# Editing a nanobody against a Burkholderia cytoplasmic protein

The target is a cytoplasmic protein from Burkholderia, possibly a single domain of it.

Target sequence: MIADKQVASALNDMILQMGADLDRSLLTVQASCPESEFVAYREFVSQVMSTMLTDFMNPLYARHPDLKPPELT

Starting nanobody, numbered sequentially rather than by an antibody scheme: DVQLVESGGGLVQPGGSLRLSCAASGRTFSLDIMGWFRQAPGKEREFIGAIFVSPGVTYYALSEKGRFTISRDNSKNTLYLQMNSLRPEDTAVYYCAASLQYFGMLEGSPDYWGQGTLVTVSS

The predicted pose of the binder on its target:
Amino acid sequence: MIADKQVASALNDMILQMGADLDRSLLTVQASCPESEFVAYREFVSQVMSTMLTDFMNPLYARHPDLKPPELT
Amino acid sequence: DVQLVESGGGLVQPGGSLRLSCAASGRTFSLDIMGWFRQAPGKEREFIGAIFVSPGVTYYALSEKGRFTISRDNSKNTLYLQMNSLRPEDTAVYYCAASLQYFGMLEGSPDYWGQGTLVTVSS
Repeated sequence: MIADKQVASALNDMILQMGADLDRSLLTVQASCPESEFVAYREFVSQVMSTMLTDFMNPLYARHPDLKPPELT
Repeated sequence: DVQLVESGGGLVQPGGSLRLSCAASGRTFSLDIMGWFRQAPGKEREFIGAIFVSPGVTYYALSEKGRFTISRDNSKNTLYLQMNSLRPEDTAVYYCAASLQYFGMLEGSPDYWGQGTLVTVSS
């Protein structure tokens, strides 16, 4: 993925924050919206999260293993 | 409000195959991601992989090398782990897990755990 370590680190910070924000938004929608709206919104989030993980985060961590948060496996 | 029950563990010969099942019940419509972990004796619990409930995309730990396949039967709310070419080092308790939060699962802190099912690979 991105070769420059400083750029990779900055993008990694951004992507991790996006994932945390998307997770938090699911809790908000589940708590405050009808089930049908939650299911529809989750389908959107699921596409975004799976793409972020498989197409960017995994290749990035293969290139820069030290950027992978120790919590992630 | 969600319960996970694993089954299919047991004793298997090296080189053999085994399919684990995890039945989910309760408020399963709220689950976003389901996955498998294992814990060998004396070792830390290890993430194997997960499936995004919708659209059904699978994700495997970087260390996983293609011997295990995760799938899900949407009509039965059942998660599967197909294990092939089993080796003695695959001996572990295998746990089903589920989460409302994607990073919760990927960080090893899912919302729900099953009881675990023991897989022993020995001649």

All structures and effects on binding described here are computational predictions, not measurements.

## Design 1

How does binding shift, if at all, on editing the binder's phenylalanine 29 to histidine and tyrosine 102 to phenylalanine?

Result: Predicted binding shifts upward, and this design becomes the baseline. In CDR1, His29 hydrogen bonds to target Glu35, which Phe29 only rested against. In CDR3, ring 102 loses its hydroxyl and leaves target Leu26, Val45 and Ser46 for Leu53, keeping its contact with Met49 and its backbone hydrogen bond to Asp23. A nonpolar ring may suit those methionine and leucine neighbours, but this design alone cannot separate the two edits.

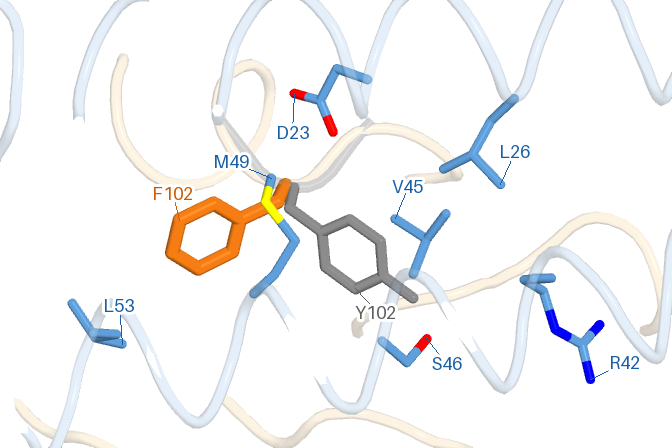
Tyrosine 102 to phenylalanine, with the old side chain gray, the new one orange, and target residues including Asp23, Met49 and Leu53 blue. Here and below, any dashes link polar atoms that lie close in one sampled model; the discussion ignores those that don't recur across predictions.

## Design 2

Up, down or flat: how does returning histidine 29 to phenylalanine affect binding?

Result: About flat in the prediction, so the baseline keeps His29. Phe29 trades the hydrogen bond to target Glu35 for packing against Glu35 and Phe38, while its backbone still bonds to target Arg42. Since either ring serves here, the gain in design 1 appears to come from the binder's Phe102.

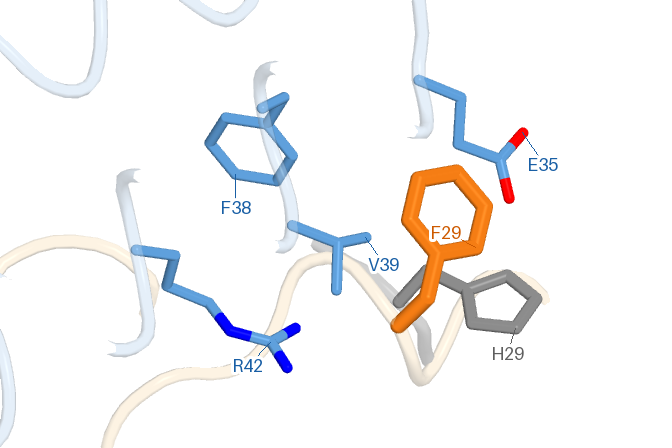
Histidine 29 to phenylalanine, beside target Glu35, Phe38, Val39 and Arg42.

## Design 3

Imagine the baseline with serine 54 changed to arginine and valine 57 to glutamine. How would its affinity compare?

Result: Predicted affinity is far lower, and neither edit is kept. In the baseline's CDR2, Ser54 grazes target Glu43 and Val57 rests on target Ser50. The variant cannot be placed reliably on the target. Two longer polar side chains may crowd this helix, even though arginine could in principle pair with Glu43.

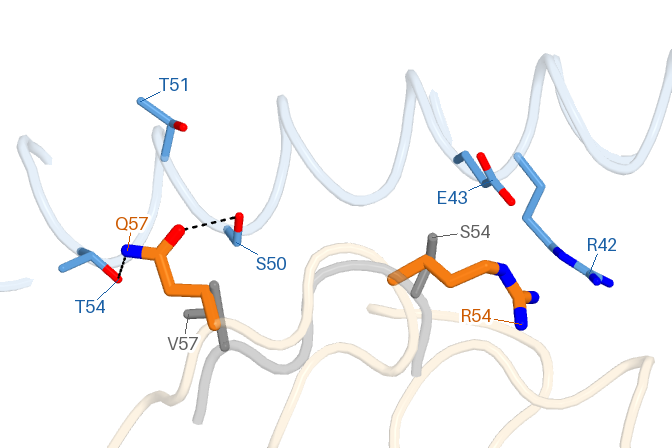
Serine 54 to arginine and valine 57 to glutamine, near target Glu43, Ser50 and Thr54.

## Design 4

Is binding stronger or weaker after editing serine 30 to arginine and phenylalanine 103 to arginine?

Result: Much weaker, as modelled, so the baseline stands. The binder's Ser30 only brushes the target, whereas Phe103 lies against target Leu16, Gly19, Ala20 and Met57. No dependable binding arrangement emerges for the variant. A charge probably suits that nonpolar patch poorly, though Arg30 may share the blame.

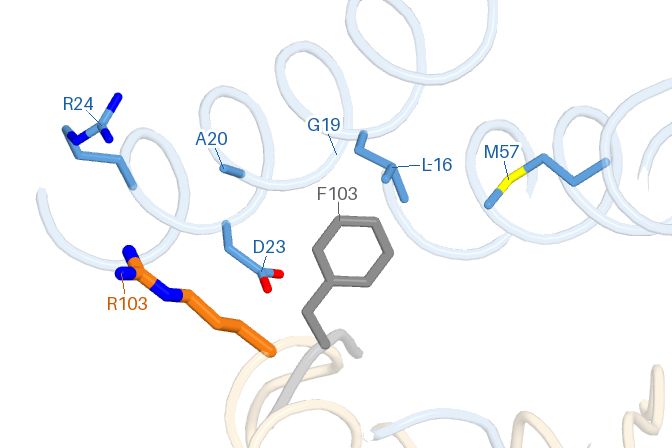
Phenylalanine 103 to arginine, with target Leu16, Gly19, Ala20 and Met57.

## Design 5

What are histidine 29 to serine and phenylalanine 103 to serine likely to do to binding?

Result: They are expected to diminish it, and both are dropped. Ser29 preserves the hydrogen bonds to target Glu35 and Arg42. Ser103 adds a hydrogen bond to target Asp23 but gives up the ring's packing on Leu16, Gly19, Ala20 and Met57. Uncovering that patch is the likelier cause, although the edits are not tested separately.

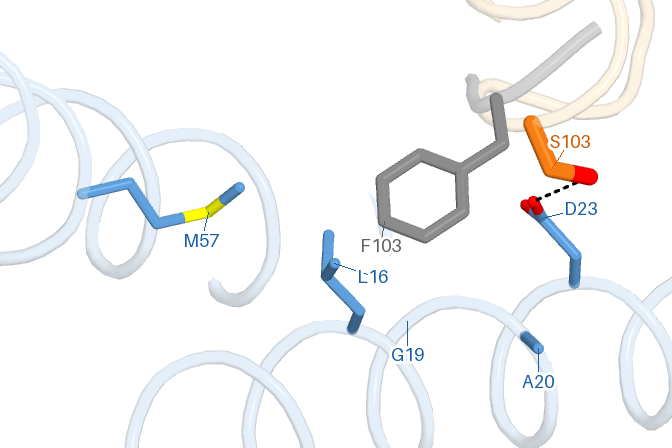
Phenylalanine 103 to serine, with target Leu16, Gly19, Ala20, Asp23 and Met57.

## Design 6

Does phenylalanine 52 to histidine leave binding intact?

Result: No, it severely impairs predicted binding, and Phe52 stays. This CDR2 ring sits on target Ser46, Met49 and Ser50, along one face of a helix. With histidine, the binder's placement becomes uncertain. Histidine is also aromatic but is smaller and more polar, which suggests that the site needs hydrophobic bulk.

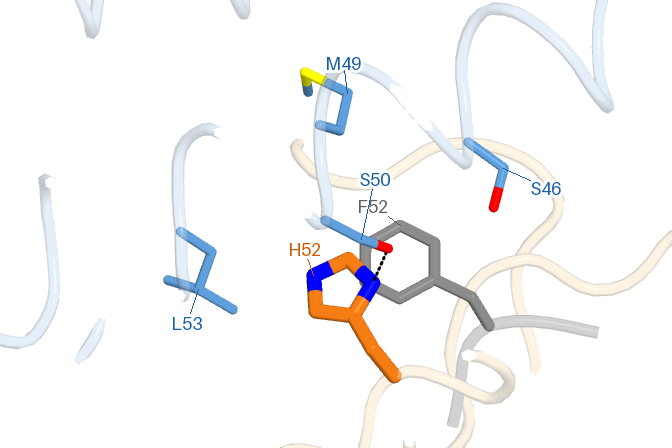
Phenylalanine 52 to histidine, beside target Ser46, Met49, Ser50 and Leu53.

## Design 7

Which way, if any, does binding shift with aspartate 32 to isoleucine and glutamate 107 to proline?

Result: Computed binding shifts sharply downward, leaving the baseline unchanged. The binder's Asp32 lies against target Arg42 and hydrogen bonds to Ser46, while its Glu107 touches target Glu71 and Leu72. The variant yields no trustworthy complex. Isoleucine's side chain cannot make that hydrogen bond and proline may distort CDR3, so either could be responsible.

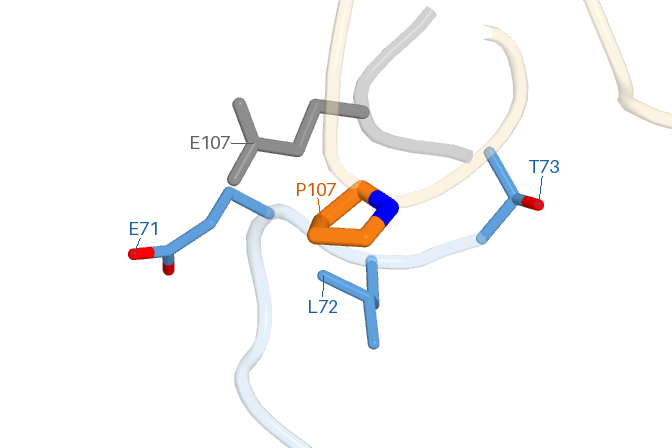
Glutamate 107 to proline, laid onto the earlier design's pose, near target Glu71, Leu72 and Thr73.

## Design 8

Does binding go up, go down or stay flat with histidine 29 to glycine and serine 54 to glutamate?

Result: Down, by prediction, and neither edit carries forward. Gly29 keeps the backbone bond to target Arg42 but has no side chain to reach Glu35. Glu54 presses against target Glu43, which serine scarcely reached, bringing two negative charges together. Both the lost bond and the repulsion plausibly contribute.

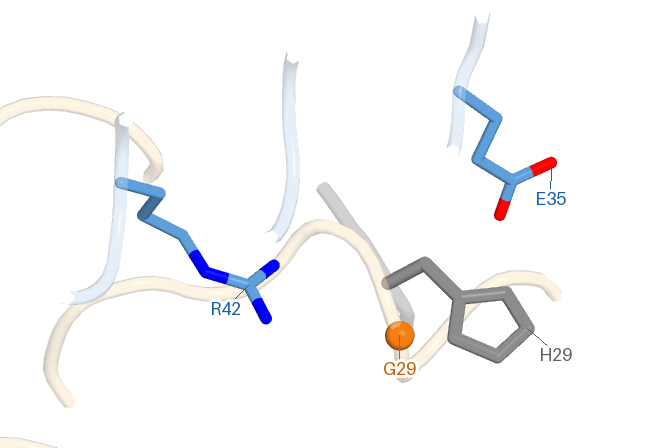
Histidine 29 to glycine, with target Glu35 and Arg42.

## Design 9

Suppose the binder differs from the baseline only by proline 55 to threonine. How would its affinity compare?

Result: Predicted affinity is higher, and Thr55 joins the baseline. Pro55 rests on target Ser46; threonine extends that contact to Gln47 and Ser50 and hydrogen bonds to Ser50. Nearby, the binder's Ser54 gains a hydrogen bond to target Ser46, though some packing is lost elsewhere. A small hydroxyl-bearing residue seems to suit this polar stretch of helix, and removing proline may also let CDR2 settle differently.

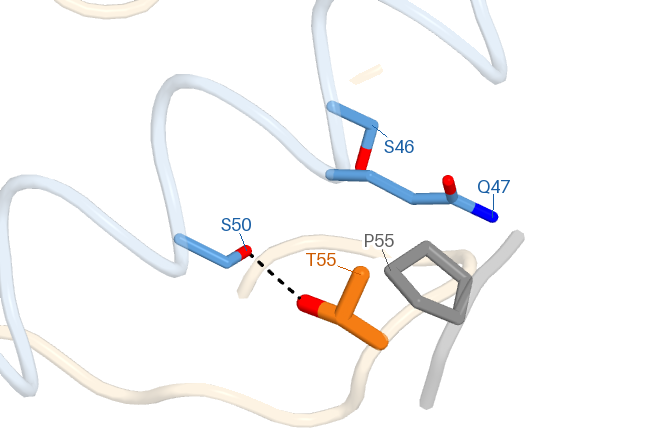
Proline 55 to threonine, beside target Ser46, Gln47 and Ser50.

## Design 10

Is stronger or weaker the word for binding with phenylalanine 103 to histidine?

Result: Far weaker in the prediction, so Phe103 remains. In the baseline it covers target Leu16, Gly19, Ala20 and Asp23; with histidine, no reliable fit is found. Glycine and alanine leave a shallow surface on a helix, which probably favors a flat hydrophobic ring. This single edit supports the suspicion that losing Phe103 hurts designs 4 and 5.

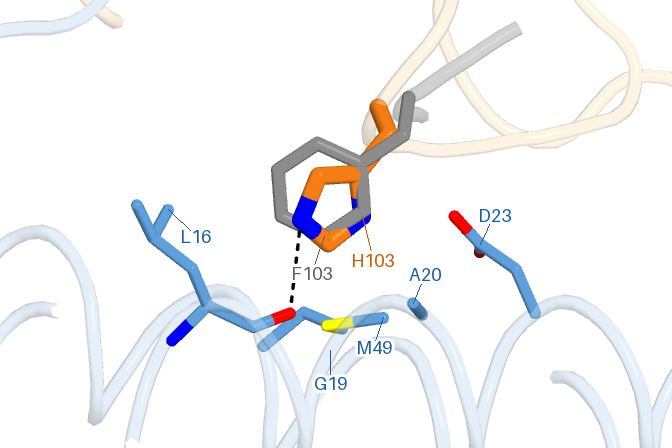
Phenylalanine 103 to histidine, with target Leu16, Gly19, Ala20 and Asp23.

## Design 11

What is the likely effect on binding of histidine 29 to phenylalanine plus serine 30 to leucine?

Result: They are predicted to enhance it, and both enter the baseline. Phe29 gives up the hydrogen bond to target Glu35 and lies against Glu35 and Val39. Leu30 settles onto target Phe38, which serine only skimmed, and the binder's Arg27 gains a salt bridge to target Glu35. Because Phe29 makes little difference in design 2, leucine's hydrophobic contact is the likelier source, though that comparison uses an earlier baseline.

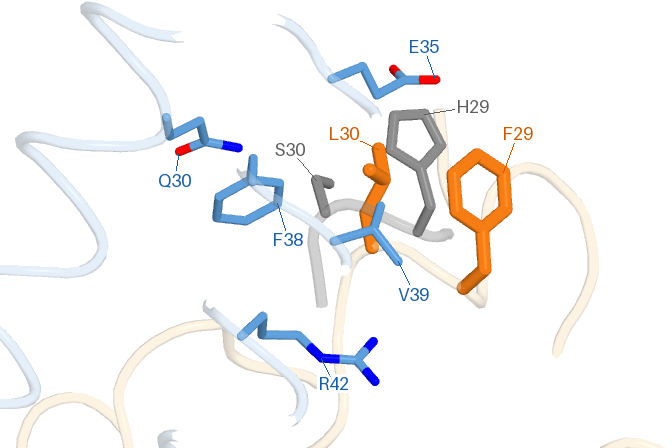
Histidine 29 to phenylalanine and serine 30 to leucine, near target Glu35, Phe38 and Val39.

## Design 12

Does binding stay intact with glutamate 107 to glycine?

Result: Yes, and it is predicted to improve, so Gly107 is carried forward. In this setting neither residue holds a steady contact with the target, so the contacts do not explain the gain. Greater backbone freedom in CDR3, or the removal of a negative charge, might help.

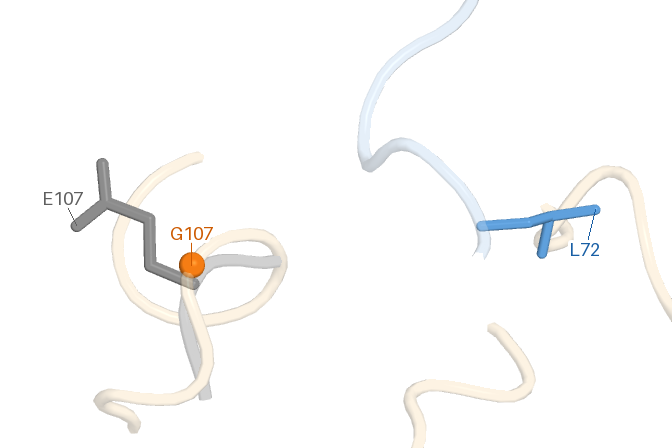
Glutamate 107 to glycine, shown with target Leu72.

## Design 13

How, if at all, does leucine 106 to tyrosine shift binding?

Result: Modelled binding shifts downward, and Leu106 is retained. Leucine hardly meets the target loop at Pro69 and Pro70, whereas tyrosine leans on Pro69 and hydrogen bonds to its backbone. These added contacts do not account for the decline. Elsewhere, the salt bridge from binder Arg27 to target Glu35 disappears, so the larger ring may nudge the overall fit.

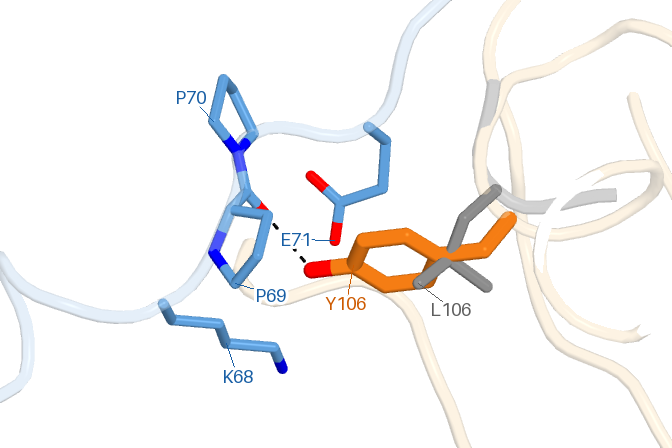
Leucine 106 to tyrosine, beside target Lys68, Pro69, Pro70 and Glu71.

## Design 14

Up, down or flat: where does leucine 100 to threonine take binding?

Result: Down, as computed, so the baseline keeps Leu100. This CDR3 leucine spans target Leu26, Phe38 and Arg42, while threonine makes only glancing contact with Leu26, Gln30 and Phe38. The shorter, more polar side chain probably leaves a largely hydrophobic space between the helices underfilled.

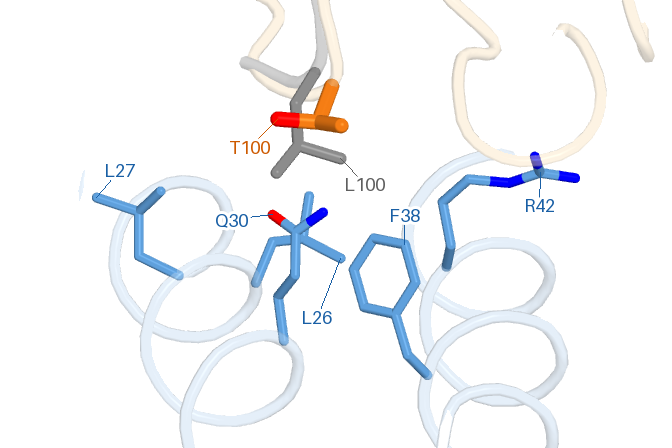
Leucine 100 to threonine, among target Leu26, Gln30, Phe38 and Arg42.

## Design 15

Picture the baseline with glutamine 101 changed to lysine and phenylalanine 102 to tyrosine. How would its affinity compare?

Result: Expected affinity is far lower, and both edits are discarded. Lys101 still touches target Asp23 and Leu27 but lacks glutamine's hydrogen bond to the Asp23 backbone. Tyr102 leaves target Leu53 and returns to Leu26, Val45 and Ser46, where it sits in the starting design. Designs 1 and 2 suggest that tyrosine is the poorer fit, but its share of this loss cannot be separated from lysine's.

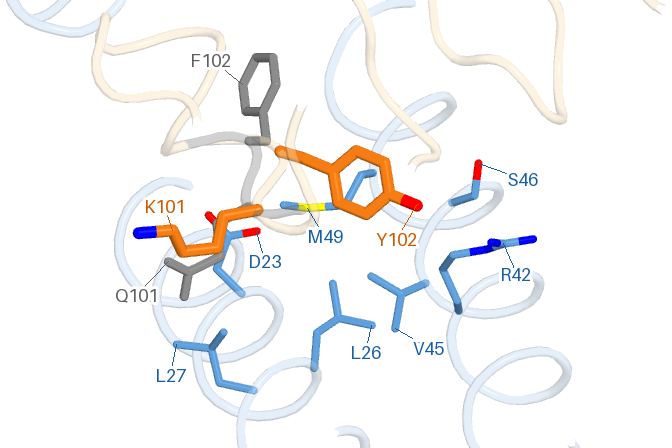
Glutamine 101 to lysine and phenylalanine 102 to tyrosine, near target Asp23, Leu26, Leu27 and Met49.

## Design 16

Stronger or weaker: which describes binding after aspartate 32 to glycine?

Result: Weaker, by prediction, and Asp32 stays. Aspartate lies against target Arg42 and hydrogen bonds to Ser46; glycine loses that bond and only just reaches Arg42. A short acidic side chain appears well matched to a hydroxyl next to a positive charge, which is also consistent with design 7.

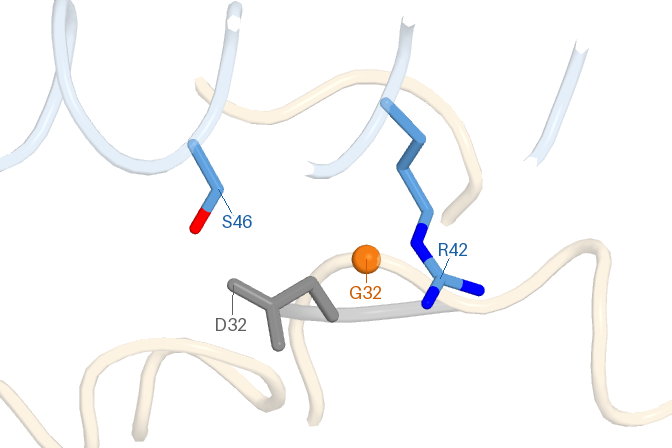
Aspartate 32 to glycine, with target Arg42 and Ser46.

## What does this target want from a binder?

Design 12 ranks best overall, with predicted binding far better than the starting design's. It carries serine 30 to leucine, proline 55 to threonine, tyrosine 102 to phenylalanine and glutamate 107 to glycine; position 29 ends as the phenylalanine it begins with.

Its sequence: DVQLVESGGGLVQPGGSLRLSCAASGRTFLLDIMGWFRQAPGKEREFIGAIFVSTGVTYYALSEKGRFTISRDNSKNTLYLQMNSLRPEDTAVYYCAASLQFFGMLGGSPDYWGQGTLVTVSS

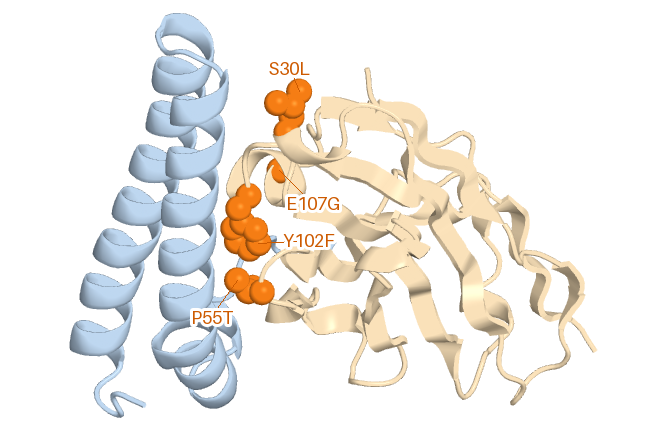
The whole final complex, with the target pale blue, the binder pale orange and the side chains that differ from the start as orange spheres.

The predictions favor hydrophobic side chains along the target's helices. Single edits make the clearest case for the binder's Phe103 over target Leu16 and Gly19, its Phe52 on target Met49, and its Leu100 against target Leu26 and Phe38. Comparisons between designs also support the binder's Phe102 beside target Met49 and Leu53 and, less directly, its Leu30 on target Phe38.

Around this core, they favor compact polar partners: Asp32 for target Arg42 and Ser46, and Thr55 for target Ser50. The binder's Gln101 bonds to the backbone of target Asp23 but is never tested alone. Binder position 29 accepts phenylalanine or histidine, and 107 does better with glycine than glutamate, for reasons that remain unclear.

The predictions argue against polar replacements at binder positions 52, 100 and 103, tyrosine at 102 or 106, and glycine at 32. Long charged side chains at 54 also look unfavorable, though they appear only in paired edits.